User: The target is an Apea-like HEPN domain-containing protein from Hyphomicrobiales: MSIDLTAANSLPPLSYKLFKIFARFEFALKMAGYAVMSKGKVEVAWDRFANSAPLGRSFFDHVRQLNICPTLLDAPPKADCIDNGQYGFQQHASPPESVQELFGAVRRVRNNLFHGGKYFDTDQRRDRLFVREAIAILLLAAEQHPEVNFFFEGRA

The starting design is a 66-residue minibinder: MVRAGEYYLSPKPIRQGDRPRLRVIVVEDPDRPDDIFMLLSVPLPSGDLSREELERIAAEAWAAFL

Predicted complex (target, then binder):
């Protein structure tokens, strides 16, 4: 007897591409020095990366001018939570107003896909836009950050 | 724009510092170029490249992304 995989295979288009890009991107961040020890584990220092000299506010403004992530900027993904013992999602997620918050929204796209939250989301069109926009932001950031670009493209 | 299957590509040479790069703007509808589907960036070789060469590099970058 085999398990029915129909629901498991229902992730938005490009989800596997996002996972591969995210994995390579986090590798590049660690190699470029955006890493910290936290509770005995290496974690990516996302806020340090986001506020780094090649990025920061000018990157946030550039992303808005390019209009490559209107969905993330208008109505970002909600974080999952447990409310009254029930798994669900927060009622509100504020539009990002900083480069840190933009990358926070990008991380929530990946986390909701990877940690199961996407299977409770009934807005499949919005989910497709989230994935596409998250990829575009990561690739633009890798273009603009020379040290991260060096490791991301495998030129080390 | 150059057509690549269901997509249309606009190559845009740029410089990131002293690094020449090709930004590739990808759209699904050539009549709606402001509705960007994806944005790619790849290294460019040094030197002047023709429009045809830029279009070929853009198509290769998109094929590699797919």
């Amino acid at each position: 007897m085999s398990i029915d995989l129909t629901a498991a295979n229902s992730l938005p288009p490009l989800s596997y591409k996002l996972f591969k890009i995210f994995a390579r991107f986090e590798f590049a961040l660690k190699m470029a020095g955006y890493a910290v020890m936290s509770k005995g584990k290496v974690e990516v220092a996302w806020d340090r990366f986001a506020n780094s000299a090649p990025l920061g506010r000018s990157f946030f403004d550039h992303v808005r001018q390019l209009n490559i992530c209107p969905t993330l900027l208008d109505a970002p993904p909600k974080a999952d939570c447990i409310d009254n013992g029930q798994y669900g999602f927060q009622q509100h997620a504020s539009p990002p107003e900083s480069v840190q918050e933009l990358f926070g929204a990008v991380r929530r796209v990946r986390n909701n896909l990877f940690h199961g939250g996407k299977y409770f989301d009934t807005d499949q069109r919005r989910d497709r836009l989230f994935v596409r926009e998250a990829i575009a932001i990561l690739l633009l950031a890798a273009e603009q950050h020379p040290e991260v670009n060096f490791f991301f493209e495998g030129r080390a | 724009m150059v057509r690549a299957g269901e997509y249309y590509l606009s190559p845009k040479p740029i410089r990131q510092g002293d690094r020449p790069r090709l930004r590739v703007i990808v759209v699904e509808d050539p009549d709606r170029p402001d509705d960007i589907f994806m944005l790619l960036s790849v290294p460019l070789p040094s030197g002047d490249l023709s429009r045809e060469e830029l279009e070929r590099i853009a198509a290769e970058a998109w094929a590699a992304f797919l």

Where do they meet?

Expert: The binder lays its strands against a mostly helical site. Its Gln16, Arg19, Arg23 and Ser41 gather around target Glu143, and its Arg21 pairs with target Glu153. Binder Ile36, Phe37, Met38 and Phe65 cover a patch formed by target Lys17, Ile68, Arg132, Ile135 and Ala136. All structures and effects on binding here are computed rather than measured, reflecting how a structure predictor judges the interface.

User: What does L40A do to the binder?

Expert: L40A greatly reduces predicted binding. Binder Leu40, on the fourth strand, only grazes target Leu139, yet the alanine design cannot be placed reliably. So light a contact doesn't explain the loss; leucine may support the binder's own fold.

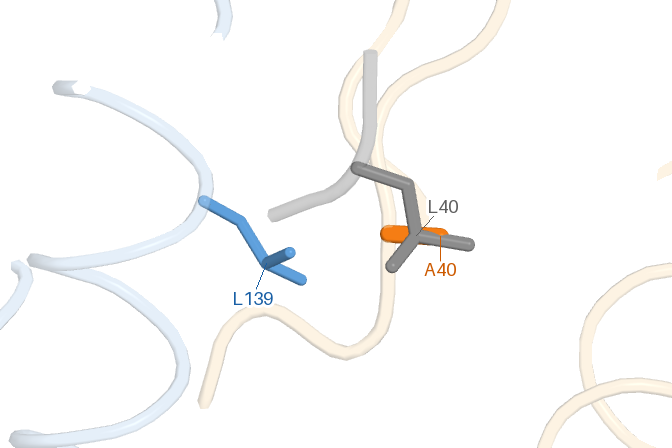
L40A beside target Leu139, with the old side chain gray, the new one orange and target residues blue. The close-ups each come from a single predicted structure, whose polar contacts are dashed; the text counts only contacts that most of the models share.

User: And Q16N?

Expert: It comes out far behind the starting design in the prediction. On the second strand, binder Gln16 rests against target Glu143 and hydrogen-bonds to it. Asparagine bonds to that residue's backbone but gives up the packing. Binder Arg19 also loses its bond to that backbone, and a new contact between binder Phe65 and target Leu14 apparently cannot compensate.

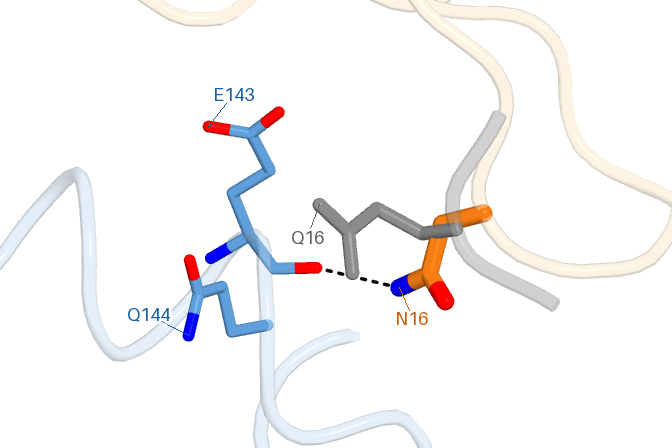
Q16N with target Glu143 and Gln144.

User: How does E28Y fare?

Expert: Predicted binding is sharply reduced. Binder Glu28 sits in a loop, just brushing target Arg132, and tyrosine leaves no dependable model of the complex. The contacts don't reveal why.

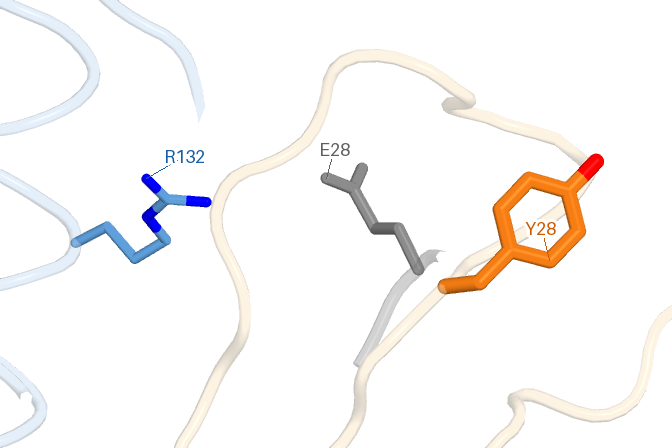
E28Y overlaid on the earlier design's pose, near target Arg132.

User: What about F37W?

Expert: F37W improves predicted binding and gives the new working design. Binder Phe37, on the fourth strand, lies against target Arg132. Tryptophan keeps that contact, adds a backbone hydrogen bond to it and reaches target Leu14, so the larger ring probably fills this patch better. Meanwhile, target Glu143 gains contact with binder Ile14 and loses its hydrogen bond from binder Gln16.

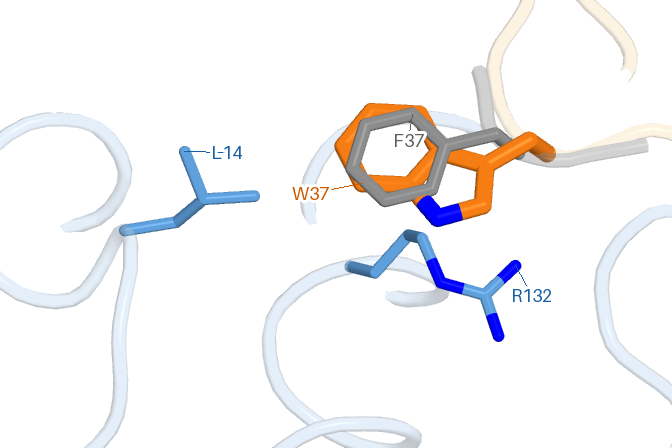
F37W with target Leu14 and Arg132.

User: What happens with Q16L?

Expert: This design comes out ahead in the prediction, so Q16L joins F37W in the working design. Like the glutamine it replaces, leucine leans on target Glu143, and it may better suit that side chain's carbon stem. Binder Arg19 now touches target Pro146, while binder Arg23 hydrogen-bonds to target His62 and presses against Glu143. Binder Ile14 loses its contact.

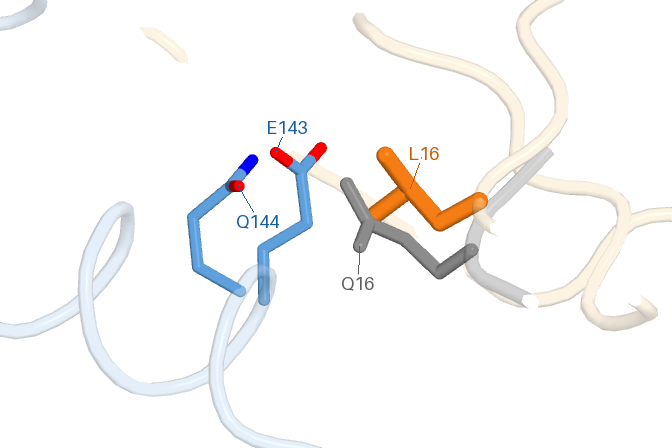
Q16L with target Glu143 and Gln144.

User: And L39V?

Expert: Predicted binding is essentially unchanged, and the working design keeps Leu39. This fourth-strand position trades contact with target Leu66 for target Leu140, plausibly an even hydrophobic exchange.

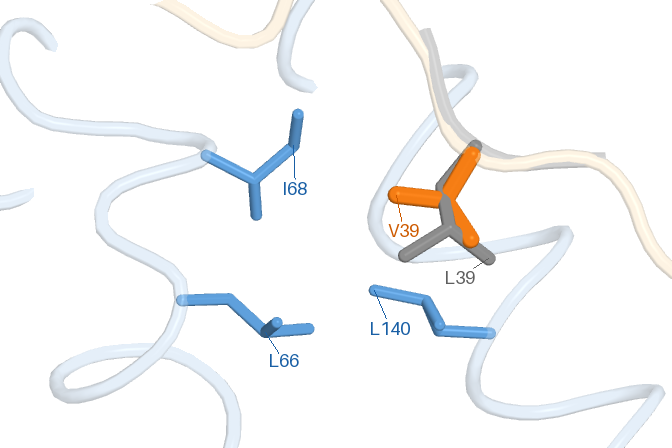
L39V among target Leu66, Ile68 and Leu140.

User: What do W37V and M38G do together?

Expert: They put the design far behind in the prediction. Binder Trp37 covers target Leu14 and Arg132, while its strand neighbour Met38 spans target Arg132, Ile135 and Ala136. With valine and glycine, no convincing complex emerges. Lost hydrophobic bulk is a likely cause, though the two edits' effects can't be separated.

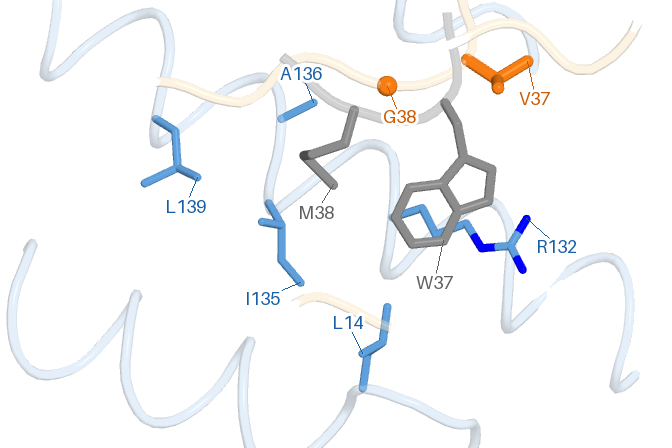
W37V and M38G with target Leu14, Arg132, Ile135, Ala136 and Leu139.

User: How about R19Q with R21Q?

Expert: Predicted binding drops steeply. On the third strand, binder Arg19 bonds to the backbone of target Glu143 and touches Pro146. Binder Arg21 hydrogen-bonds to target Asn149 and forms a salt bridge with Glu153. Two glutamines leave the binder's placement uncertain, perhaps because they lack the reach and positive charge to match this acidic area.

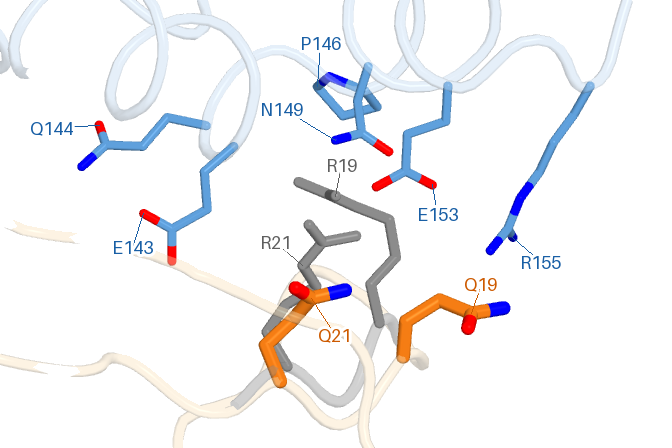
R19Q and R21Q with target residues including Glu143, Pro146, Asn149 and Glu153.

User: And R19M alone?

Expert: R19M comes out behind in the prediction. Methionine gives up arginine's contacts with target Glu143 and Pro146 and merely skims target Arg155. Hydrogen bonds from binder Arg21 to target Asn149 and binder Arg23 to target His62 also vanish, suggesting that Arg19 steadies a wider polar network.

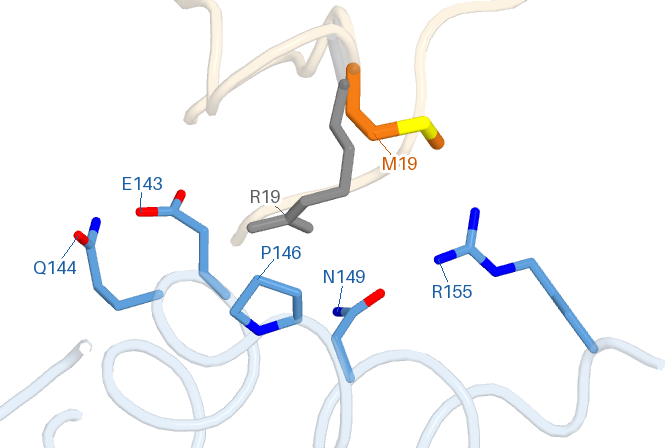
R19M with target Glu143, Gln144, Pro146, Asn149 and Arg155.

User: What does F65I do?

Expert: It reduces predicted binding by a wide margin. From the binder's helix, Phe65 nestles against target Lys17, Ile135 and Leu139, with a backbone hydrogen bond to Lys17. The isoleucine design finds no reliable position; its smaller, branched side chain probably cannot replace the broad ring.

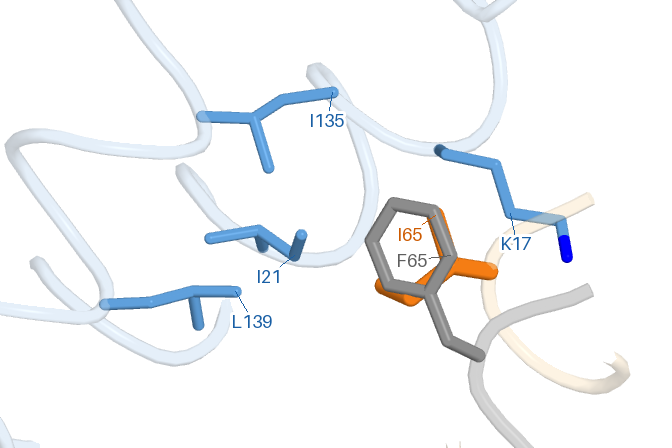
F65I with target Lys17, Ile21, Ile135 and Leu139.

User: What about L16N?

Expert: Predicted binding is reduced. Asparagine swaps leucine's packing against target Glu143 for a hydrogen bond to its backbone. Binder Arg19 loses its own bond there and its contact with target Pro146, and binder Arg23 no longer presses on Glu143. As with Q16N, asparagine may be displacing Arg19.

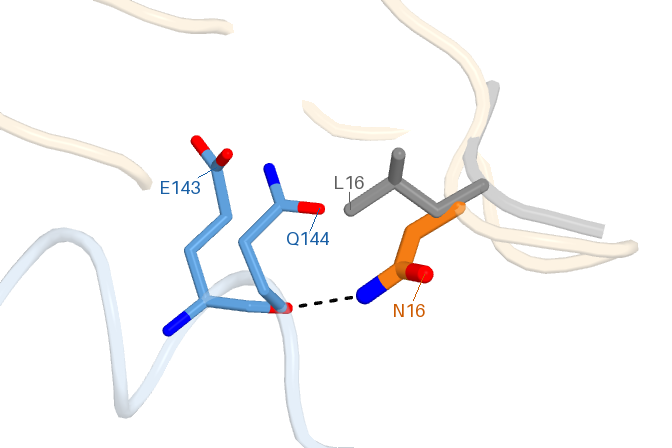
L16N with target Glu143 and Gln144.

User: How does E6P combined with L39V fare?

Expert: The pair comes out ahead in the prediction, and both edits enter the working design. Binder position 39 again shifts from target Leu66 to Leu140. Binder position 6, in a loop, makes no lasting target contact as glutamate or proline. Since L39V alone is neutral, E6P or the combination seems responsible. Proline might stiffen the loop, but the contacts don't explain the gain.

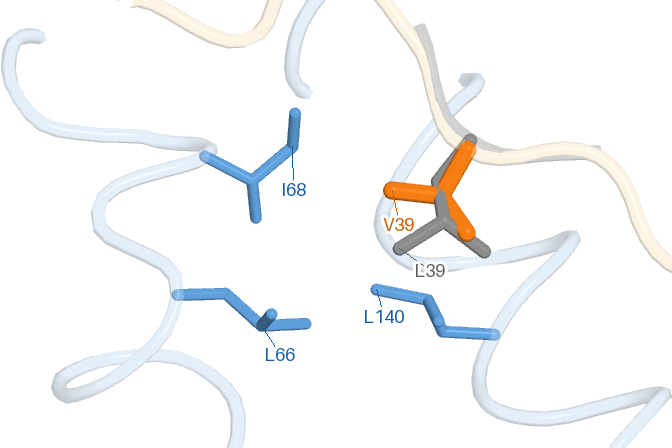
The L39V edit of this pair, with target Leu66, Ile68 and Leu140.

User: And I36D with M38E?

Expert: This design falls far behind in the prediction. Binder Ile36, in a loop, meets target Ile68, and binder Met38 lies across target Arg132, Ile135 and Ala136. With both made acidic, there is no trustworthy bound arrangement. Burying charge on a largely nonpolar surface is probably costly, though either edit could dominate.

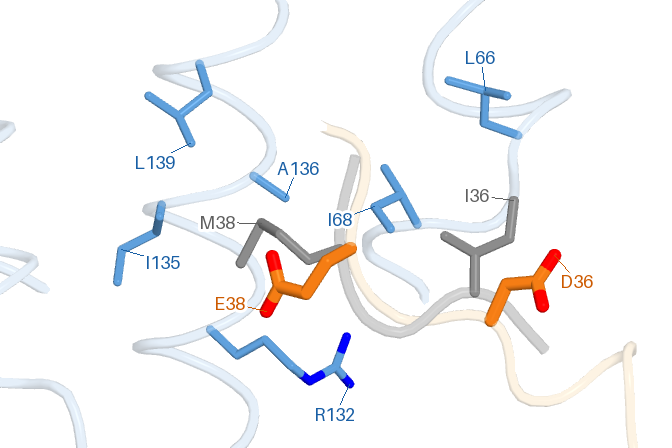
I36D and M38E overlaid on the earlier design's pose, with target residues including Ile68, Arg132, Ile135 and Ala136.

User: What happens with W37D?

Expert: Predicted binding is greatly reduced. Aspartate keeps the backbone hydrogen bond to target Arg132 but loses tryptophan's packing against target Leu14 and Arg132. The binder sits differently, with a salt bridge to target Arg125 that seems a poor substitute for the aromatic surface.

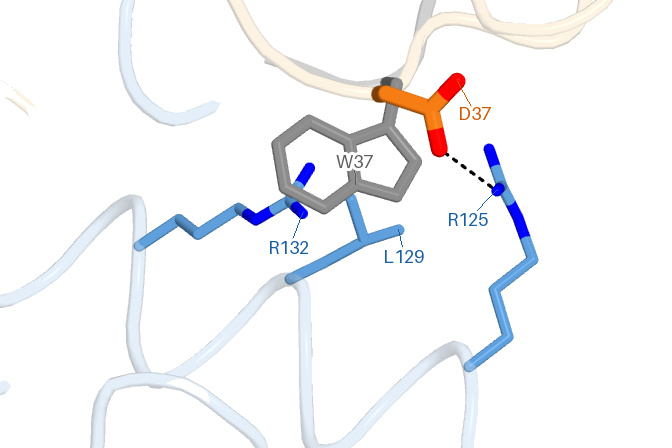
W37D with target Arg125, Leu129 and Arg132, the old binder overlaid on the new pose.

User: What about R23K plus M38H?

Expert: Together they come out far behind in the prediction. Binder Arg23, on the third strand, supplies a salt bridge to target Glu143 and a hydrogen bond to His62, while binder Met38 covers the patch around target Ile135. The edited binder has no well-defined placement. Lysine offers fewer hydrogen bonds and histidine is more rigid and polar than methionine, so either could matter.

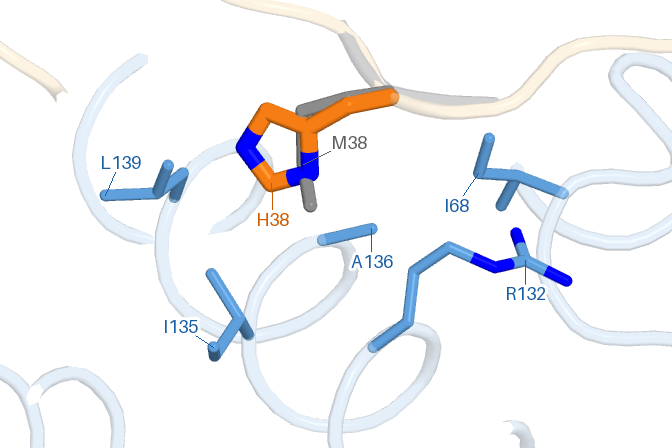
M38H overlaid on the earlier design's pose, with target Ile68, Arg132, Ile135, Ala136 and Leu139.

User: And V39A?

Expert: V39A cuts predicted binding heavily. Valine sits against target Leu140, whereas alanine scarcely reaches target Ile68 and Leu139. Binder Arg19 leaves target Glu143 and Pro146 for Asn149, binder Arg23 loses target His62, and binder Ile14 regains target Glu143. Since leucine and valine both serve here, alanine is probably too small.

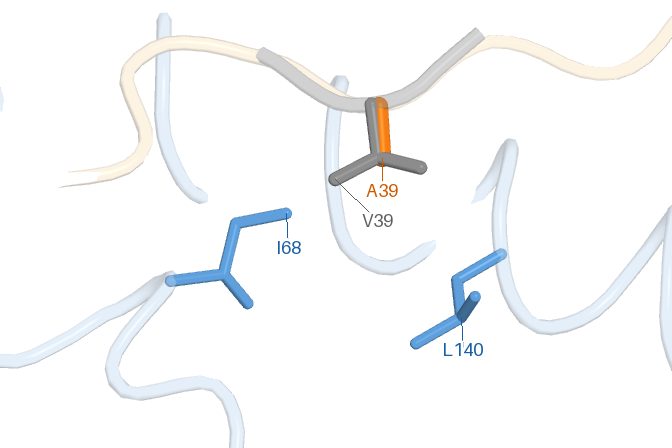
V39A with target Ile68 and Leu140.

User: Which design is best overall?

Expert: The one carrying E6P, Q16L, F37W and L39V. It comes out far ahead of the start in the prediction, with a confidently modelled interface.

Its sequence is: MVRAGPYYLSPKPIRLGDRPRLRVIVVEDPDRPDDIWMVLSVPLPSGDLSREELERIAAEAWAAFL

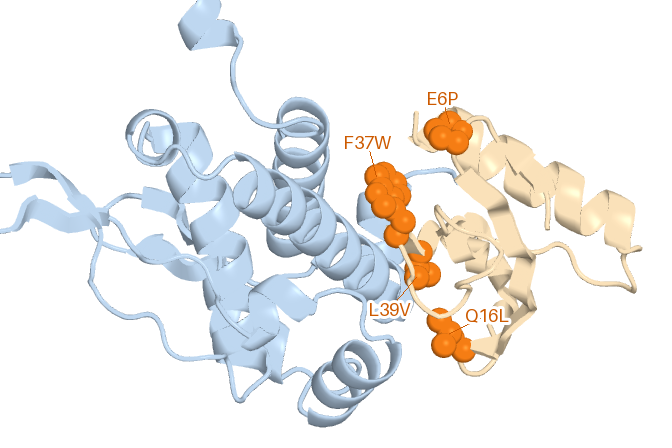
The final complex, with the target pale blue, the binder pale orange and side chains that differ from the start as orange spheres.

User: What does this target want from a binder?

Expert: The predictions favor substantial hydrophobic side chains along the binder's fourth strand: tryptophan at 37 against target Leu14 and Arg132, and valine or leucine at 39. They also favor keeping binder Phe65 against target Lys17, Ile135 and Leu139. Binder Ile36 and Met38 appear to complete this surface, though they are only altered in paired edits.

Around target Glu143 and Glu153, the predictions favor leucine at binder position 16 and arginine at 19. Binder Arg21 and Arg23 provide the salt bridges, again with evidence only from paired edits, and binder Ser41 adds a hydrogen bond.

They disfavor shrinking the hydrophobic anchors far or making them acidic, placing asparagine at binder position 16, and stripping the arginine cluster. Even lightly contacting binder positions call for care, as L40A and E28Y both greatly reduce predicted binding.